Interviewer: A glycine in one of the target's loops offers its backbone to a phenylalanine of the binder, so the site has a polar foothold amid its hydrophobic residues. The target is a 2,4'-dihydroxyacetophenone dioxygenase family protein from Niveispirillum, and the binder is a nanobody.

The target sequence is: MSTDESLIPAEEKPWVPLADGIDFRLLFTSLETGRWTVLLRCQPGSSFGRHKHYGAGEYFVVKGRMEYRMGVALAGTWGYEPLGTIHECTSFPEYTELLFTNHGPVMFIEEDGTIQSTLDGELLRGLIADNAVTGPAG

The starting nanobody is: EVQLVESGGGLVQAGGSLRLSCAASGSTVRINLMRWYRQAPGKQRELVASIDIGGNTNYVDSVKGRFTISRDNAENTLYLQMNSLKPEDTAVYYCWDKPYFTSGKEYWGQGTQVTVSS

This is the structural model for those sequences.
């Protein structure tokens, strides 16, 4: 809520699969602003493929190592990713945890330019809901 | 290592029904693009149905209204319910899995034979 303060102990949130070798804990989402904040847990050798930010992103590396276009982000690094930024690959050569906030969707793009998927707060909420219950529908 | 194991194929009379299953290991069905393909004798392998990470489904026109793709997240299994089967549905059916958000490659199952007699 835009008027409500939040105190979110991250360890009270479950780790939910997001991608191969990557889990998330959802800390915050806002339908009004499109903002979503996650703690990511990335296993050694995991990566994100080609994607474009349709809202600015920012991160803080809690532990480990993130490698991407700008170089290497080690523990204690804060970074900012402007609106429209395209990354071909973001990789985690070692176990990594980072806090990641996006002010809009992140769109994953196939080599031919078609949109593979959209990563946003709505998707993350759906993954959490499906992780808590069993059922045929996705 | 990802493995996809199809089951539920067999011989059925026209108008009958079958449910195909694809048990996945080494991957998570809920977070991947999941598809069924089929290949009839002498034909190219064709897409039959898909379900995306958001739960959106798509079907080739020839099976719309007759086939339903679904998944069971707790069992990590993909399904294809095939109703009102026709002889032209005769094919080997393959499960297909591609992860989202990574540059990971697709994986194929070994296939299961479906034969629809007239």
């Amino acid at each position: 809520m835009s008027t409500d303060e939040s105190l979110i102990p991250a360890e009270e949130k479950p780790w939910v699969p997001l991608a191969d070798g990557i889990d998330f804990r959802l800390l915050f989402t806002s339908l009004e602003t499109g903002r979503w904040t996650v703690l990511l847990r990335c296993q050694p050798g995991s990566s994100f493929g080609r994607h474009k930010h349709y809202g600015a992103g920012e991160y803080f590396v809690v532990k480990g190592r993130m490698e991407y276009r700008m170089g290497v982000a080690l523990a204690g690094t804060w970074g900012y990713e402007p609106l429209g930024t395209i990354h071909e690959c973001t990789s985690f050569p070692e176990y990594t945890e980072l806090l990641f906030t996006n002010h809009g969707p992140v769109m994953f793009i196939e080599e031919d330019g078609t949109i593979q998927s959209t990563l946003d707060g709505e998707l993350l909420r759906g993954l959490i809901a499906d992780n808590a219950v069993t059922g045929p529908a996705g | 290592e990802v493995q996809l194991v199809e089951s539920g194929g067999g011989l059925v009379q026209a108008g009958g029904s079958l449910r195909l299953s694809c048990a996945a290991s080494g991957s998570t069905v809920r977070i991947n693009l999941m598809r069924w393909y089929r290949q009839a004798p002498g034909k190219q392998r064709e897409l039959v149905a898909s379900i995306d990470i958001g739960g959106n489904t798509n079907y080739v026109d020839s099976v719309k209204g007759r086939f339903t793709i679904s998944r069971d997240n707790a069992e990590n299994t993909l399904y294809l319910q095939m109703n009102s089967l026709k002889p032209e549905d005769t094919a080997v059916y393959y499960c297909w899995d591609k992860p989202y958000f990574t540059s990971g490659k697709e994986y194929w199952g070994q296939g299961t034979q479906v034969t629809v007699s007239s």

How do they meet?

Designer: All structures and binding outcomes here are computational estimates, and none has been measured. Numbering runs sequentially along each chain, without an antibody scheme.

In the binder's CDR3, Phe101 makes that backbone hydrogen bond with target Gly49 and lies among target Leu18, Ala19, Phe48, Phe108, Leu119 and Leu123. Binder Ile31 and Ile53 add hydrophobic contacts, while binder Arg30 and Lys98 form salt bridges with target Asp130 and Glu110, respectively. This is our parent sequence until a mutant improves on it.

Interviewer: Would Tyr100Asn disrupt binding to the target?

Designer: Yes, binding is predicted to be severely disrupted. In the parent sequence, this CDR3 tyrosine rests against target Gln116 and Ser117, but the mutant cannot be placed reliably. Asparagine may be too short to reach that strand.

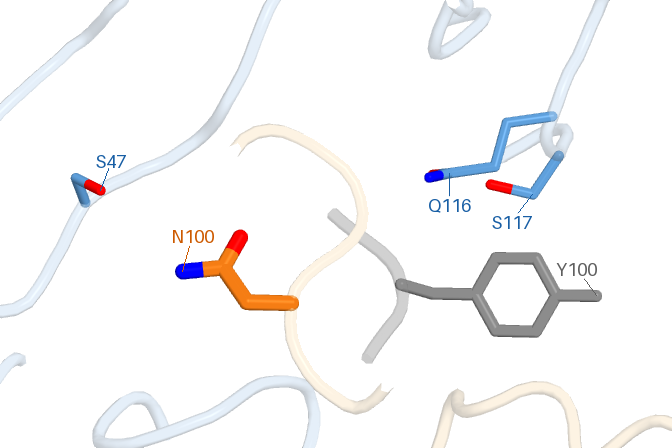
Tyr100Asn is laid onto the parent's pose, with the old side chain gray, the new one orange, and target Ser47, Gln116 and Ser117 blue. These views use one predicted model apiece and draw its polar contacts as dashes; the text follows the consensus of the predictions, so the two can differ.

Interviewer: Does the Gly54His mutant bind less or more avidly than the parent sequence?

Designer: More avidly, by prediction. The CDR2 glycine has no steady contact, whereas histidine leans on Leu123 in a target helix. The ring probably covers hydrophobic surface that glycine leaves open. This mutant becomes the parent sequence.

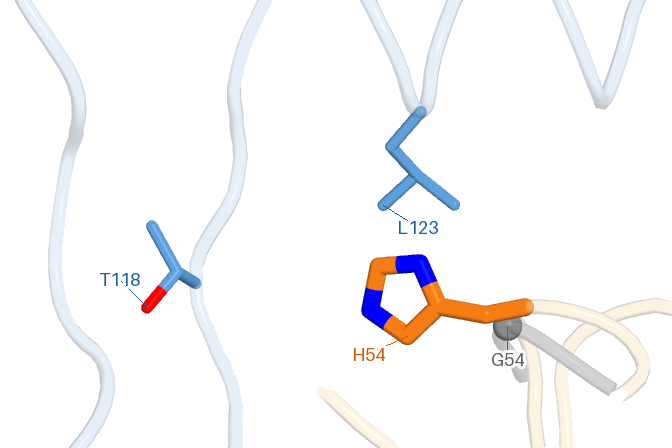
Gly54His is shown with target Thr118 and Leu123.

Interviewer: Could Phe101His give the binder a tighter hold?

Designer: No, the predicted hold is far looser. In the current parent, Phe101 sits among target Leu18, Ala19, Phe108, Leu119 and Leu123, and its backbone hydrogen-bonds to target Gly49 and Gln116. With histidine, no convincing complex emerges. A smaller, more polar ring probably suits this greasy pocket poorly.

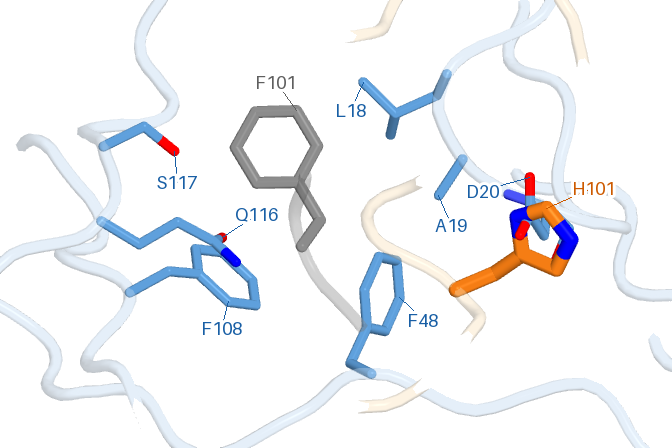
Phe101His is laid onto the parent's pose near target Leu18, Ala19, Phe48 and Phe108.

Interviewer: Tighter or looser binding after Ile31Val with Phe101Tyr?

Designer: Much looser in the prediction, with no dependable binding arrangement. Valine shortens a CDR1 side chain that lies on target Pro17, Leu18 and Ala19, while tyrosine adds a hydroxyl to the ring that occupies the hydrophobic pocket. Either could be costly, and this pair does not separate them.

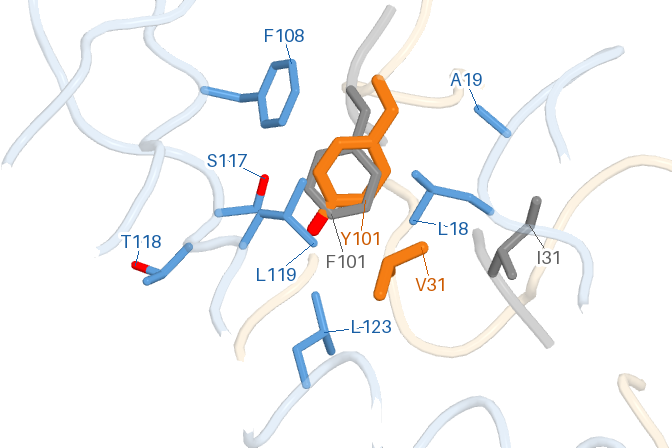
Phe101Tyr and Ile31Val are shown with target Leu18, Ala19, Phe108, Leu119 and Leu123.

Interviewer: Does Ile31His help or hurt?

Designer: It hurts predicted binding badly. Isoleucine fits against the target strand from Pro17 to Ala19, and the histidine mutant has no clear placement. A flat, polar ring is plausibly a poor replacement for a branched hydrocarbon on this nonpolar patch.

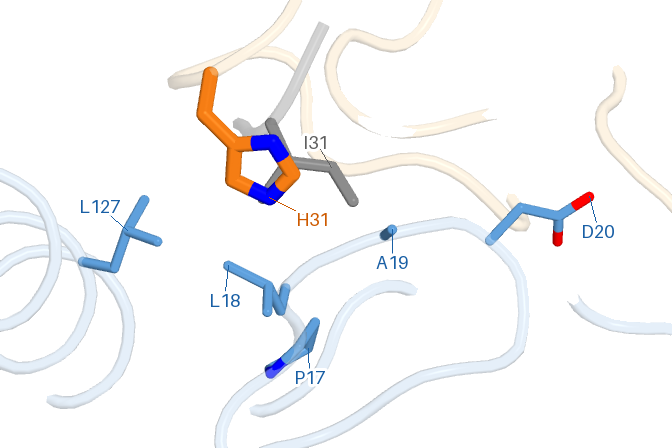
Ile31His is shown with target Pro17, Leu18, Ala19, Asp20 and Leu127.

Interviewer: True or false: Pro99His with Phe101Gly would outperform the parent sequence.

Designer: False, it is expected to underperform greatly. Binder Pro99 only grazes target Asp20 and Gln116, but may shape CDR3, and glycine at 101 removes the pocket-filling ring altogether. The mutant's position on the target is uncertain, and neither substitution can take the blame alone.

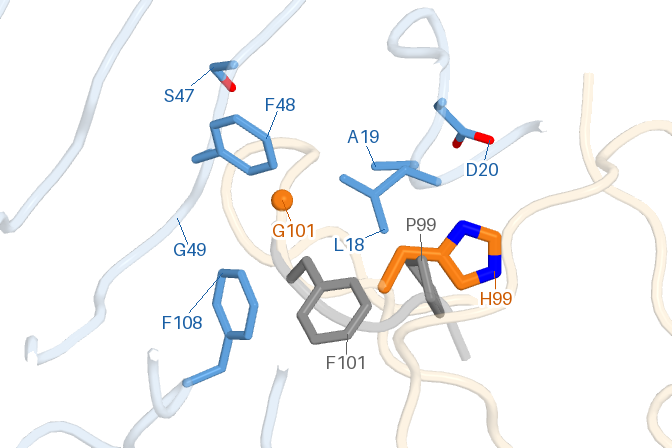
Phe101Gly and Pro99His are shown with target Leu18, Asp20, Phe48, Gly49 and Phe108.

Interviewer: Would Arg30Lys with Lys98Tyr disrupt binding?

Designer: Yes, the computed loss is large, and no trustworthy complex remains. In CDR1, Arg30 lies along target Leu127 and pairs with target Asp130, while binder Lys98 pairs with target Glu110. Lysine at 30 keeps the charge but shortens the reach, and tyrosine at 98 drops the charge, so either salt bridge may be at issue.

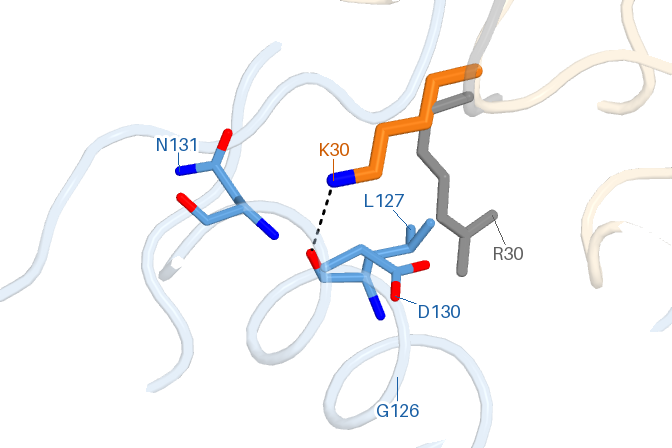
Arg30Lys is shown with target Gly126, Leu127, Asp130 and Asn131.

Interviewer: Does the Ile31Met mutant bind less or more avidly?

Designer: Far less avidly, as modelled. Methionine keeps target Leu18 and reaches Leu127, but gives up Pro17 and Ala19. Elsewhere, binder His54 leaves target Leu123, and binder Phe101 loses its backbone hydrogen bond to target Gln116. A new hydrogen bond from binder Thr102 to the backbone of target Ser47 apparently does not compensate. Methionine is hydrophobic too, which suggests that shape matters at 31.

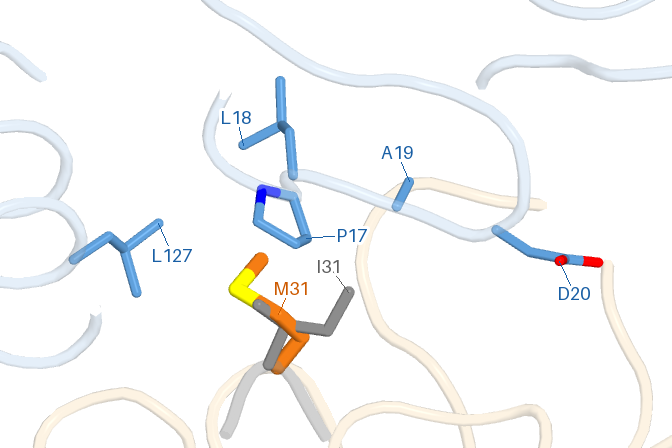
Ile31Met is shown with target Pro17, Leu18, Ala19 and Leu127.

Interviewer: Could Pro99Ile tighten the hold?

Designer: No, a much looser hold is predicted, without a settled binding position. Proline's faint contacts with target Asp20 and Gln116 do not explain so large an effect. Its ring restricts the backbone, which may keep CDR3 in a shape that presents Phe101 to the pocket.

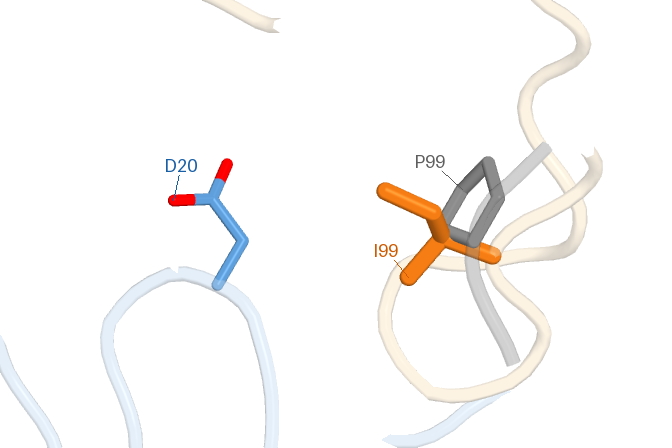
Pro99Ile is shown with target Asp20.

Interviewer: Tighter or looser after Tyr100Gln with Ser103His?

Designer: Tighter, according to the prediction. Binder Gln100 stays against target Gln116 and hydrogen-bonds to target Ser117. It is one methylene longer than asparagine, which may let its amide reach. At binder position 103, serine only brushes target Gly49, whereas histidine settles against both Gly49 and Cys89. Binder Phe101 also gains target Ser117 and Thr118 while losing Ala19. Either substitution may contribute, and both enter the parent sequence alongside His54.

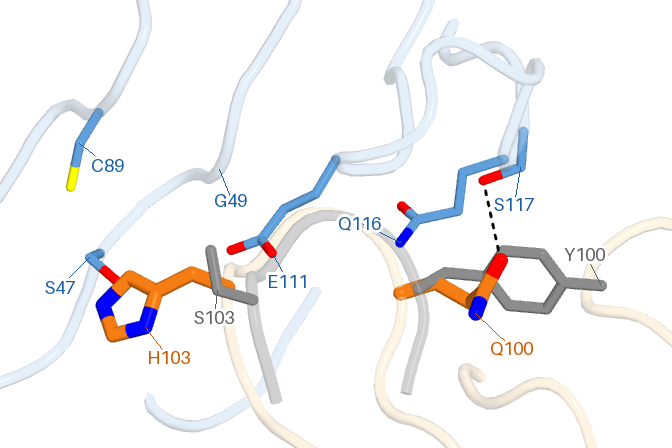
Tyr100Gln and Ser103His are shown with target Gly49, Cys89, Gln116 and Ser117.

Interviewer: Does Pro99Glu with Thr102Tyr help or hurt?

Designer: It hurts greatly in the prediction, leaving no reliable fit. In this parent, binder Pro99 rests on target Asp20, and binder Thr102 hydrogen-bonds to the backbone of target Ser47. Glutamate could repel Asp20 or relax the loop, and tyrosine could be too bulky to keep threonine's bond. Their separate effects are unknown.

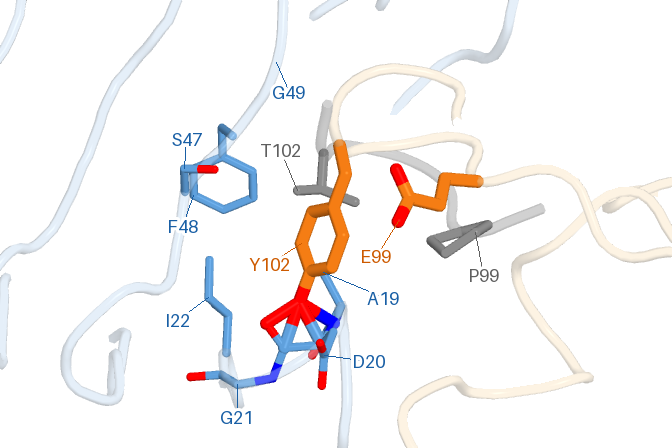
Thr102Tyr and Pro99Glu are shown with target Ala19, Asp20, Ser47, Phe48 and Gly49.

Interviewer: True or false: Arg30Leu with Thr102Ser would outperform the parent sequence.

Designer: False, its computed binding falls far short. Binder Leu30 touches target Leu127, Asp130 and Asn131 but cannot form the salt bridge. Binder Ser102 hydrogen-bonds to the target backbone at Asp20 instead of Ser47. Although binder Ile31 gains target Leu127, binder Pro99 loses target Asp20, and binder Phe101 loses target Thr118 and its bond to Gln116. The missing charge, the rearranged CDR3 contacts or both could be responsible.

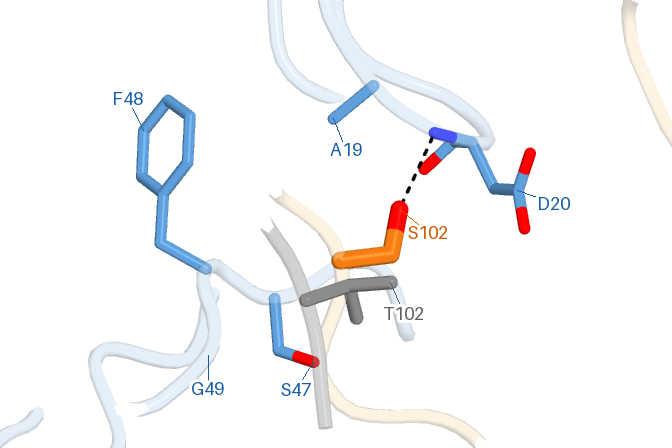
Thr102Ser is shown with target Ala19, Asp20, Ser47, Phe48 and Gly49.

Interviewer: Would Ile53Pro with Lys98Arg disrupt binding?

Designer: Yes, severe disruption is expected, and the mutant has no well-defined placement. Binder Ile53 normally touches target Leu123, and proline could remove that contact or bend CDR2. Arginine at 98 keeps the charge that pairs with target Glu110 but changes its geometry. The substitutions come together, so even the conservative one cannot be cleared.

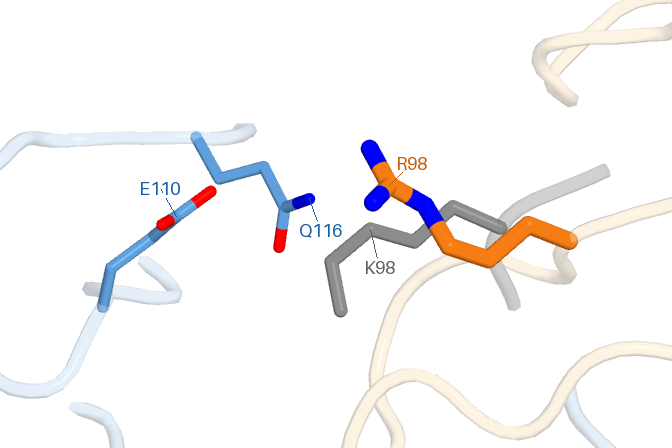
Lys98Arg is shown with target Glu110 and Gln116.

Interviewer: With Arg30Ala and Phe101Ile, does the nanobody bind less or more avidly?

Designer: Much less avidly, by prediction, and no credible complex appears. Alanine cannot pair with target Asp130. Isoleucine is hydrophobic but lacks the flat ring that meets target Phe48, Phe108 and the surrounding leucines. Either loss might account for the result.

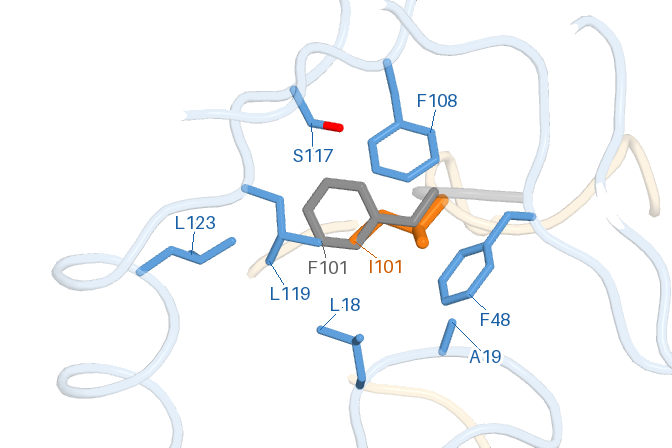
Phe101Ile is shown with target Leu18, Phe48, Phe108, Leu119 and Leu123.

Interviewer: Could His103Gly give a tighter hold?

Designer: No, the modelled hold is far looser. Glycine loses target Cys89 and only skims Gly49. Binder Gln100 loses its hydrogen bond to target Ser117, binder Pro99 leaves target Asp20, and binder Ile31 trades target Pro17 for Leu127. Binder Ile53 and His54 pick up contacts with target Ser117 and Thr118, respectively. This single substitution suggests that His103 helps seat the whole interface, though glycine's flexibility may add to the loss.

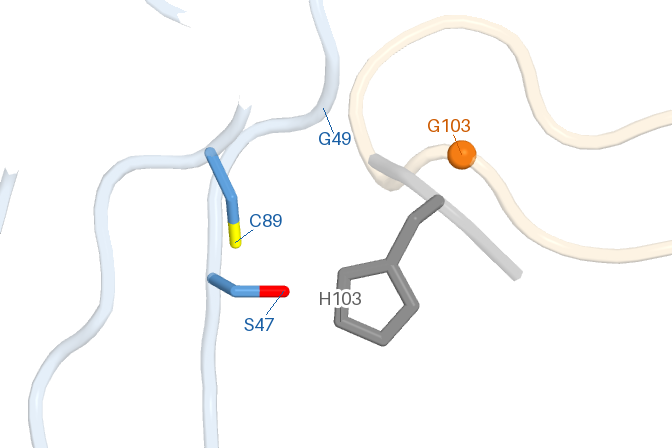
His103Gly is shown with target Ser47, Gly49 and Cys89.

Interviewer: Tighter or looser after Thr28Ser with His54Pro?

Designer: Far looser, as computed, with no secure position on the target. Thr28 in CDR1 has no lasting contact, while binder His54 in this parent leans on target Leu123 and hydrogen-bonds to the backbone of target Thr118. Proline cannot offer that side-chain bond and may distort CDR2, although an effect of Thr28Ser cannot be excluded.

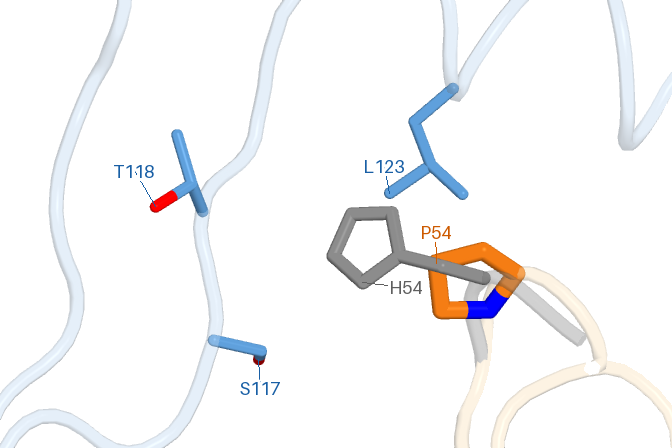
His54Pro is laid onto the parent's pose near target Ser117, Thr118 and Leu123.

Interviewer: Which design comes out best overall?

Designer: The one carrying Gly54His, Tyr100Gln and Ser103His. It is predicted to bind better than the starting nanobody, with moderate confidence in its modelled interface.

Its sequence is: EVQLVESGGGLVQAGGSLRLSCAASGSTVRINLMRWYRQAPGKQRELVASIDIHGNTNYVDSVKGRFTISRDNAENTLYLQMNSLKPEDTAVYYCWDKPQFTHGKEYWGQGTQVTVSS

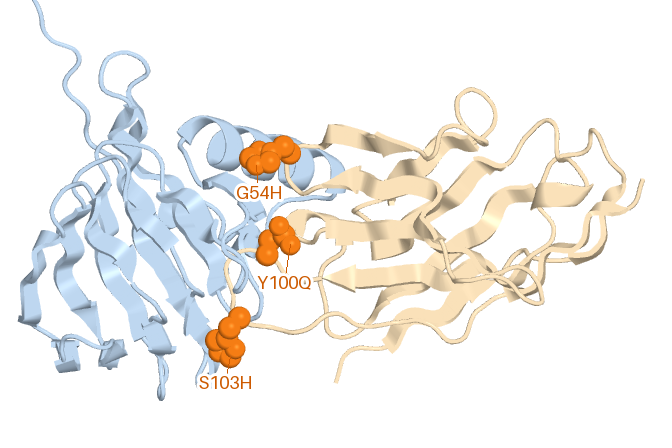
The whole final complex shows the target in pale blue and the binder in pale orange, with the Gly54His, Tyr100Gln and Ser103His side chains as orange spheres.

Interviewer: What does this target want from a binder?

Designer: The predictions favor a nonpolar aromatic ring at binder position 101, set among target Leu18, Phe48, Phe108, Leu119 and Leu123, with backbone hydrogen bonds to target Gly49 and Gln116. They favor a branched isoleucine at 31 against the target strand from Pro17 to Ala19, and proline at 99, probably for loop shape.

Around that core, they favor histidine at 54 against target Leu123 and Thr118, and glutamine at 100 bonding to target Ser117 together with histidine at 103 against target Gly49 and Cys89. The binder's Arg30 and Lys98 salt bridges, hydrophobic Ile53 and hydrogen-bonding Thr102 also look worth keeping, though that evidence comes only from paired substitutions.

They disfavor histidine at binder position 101, histidine or methionine at 31, isoleucine at 99, asparagine at 100 and glycine at 103. The predicted gains come from keeping the hydrophobic core residues and adding contacts around their rim.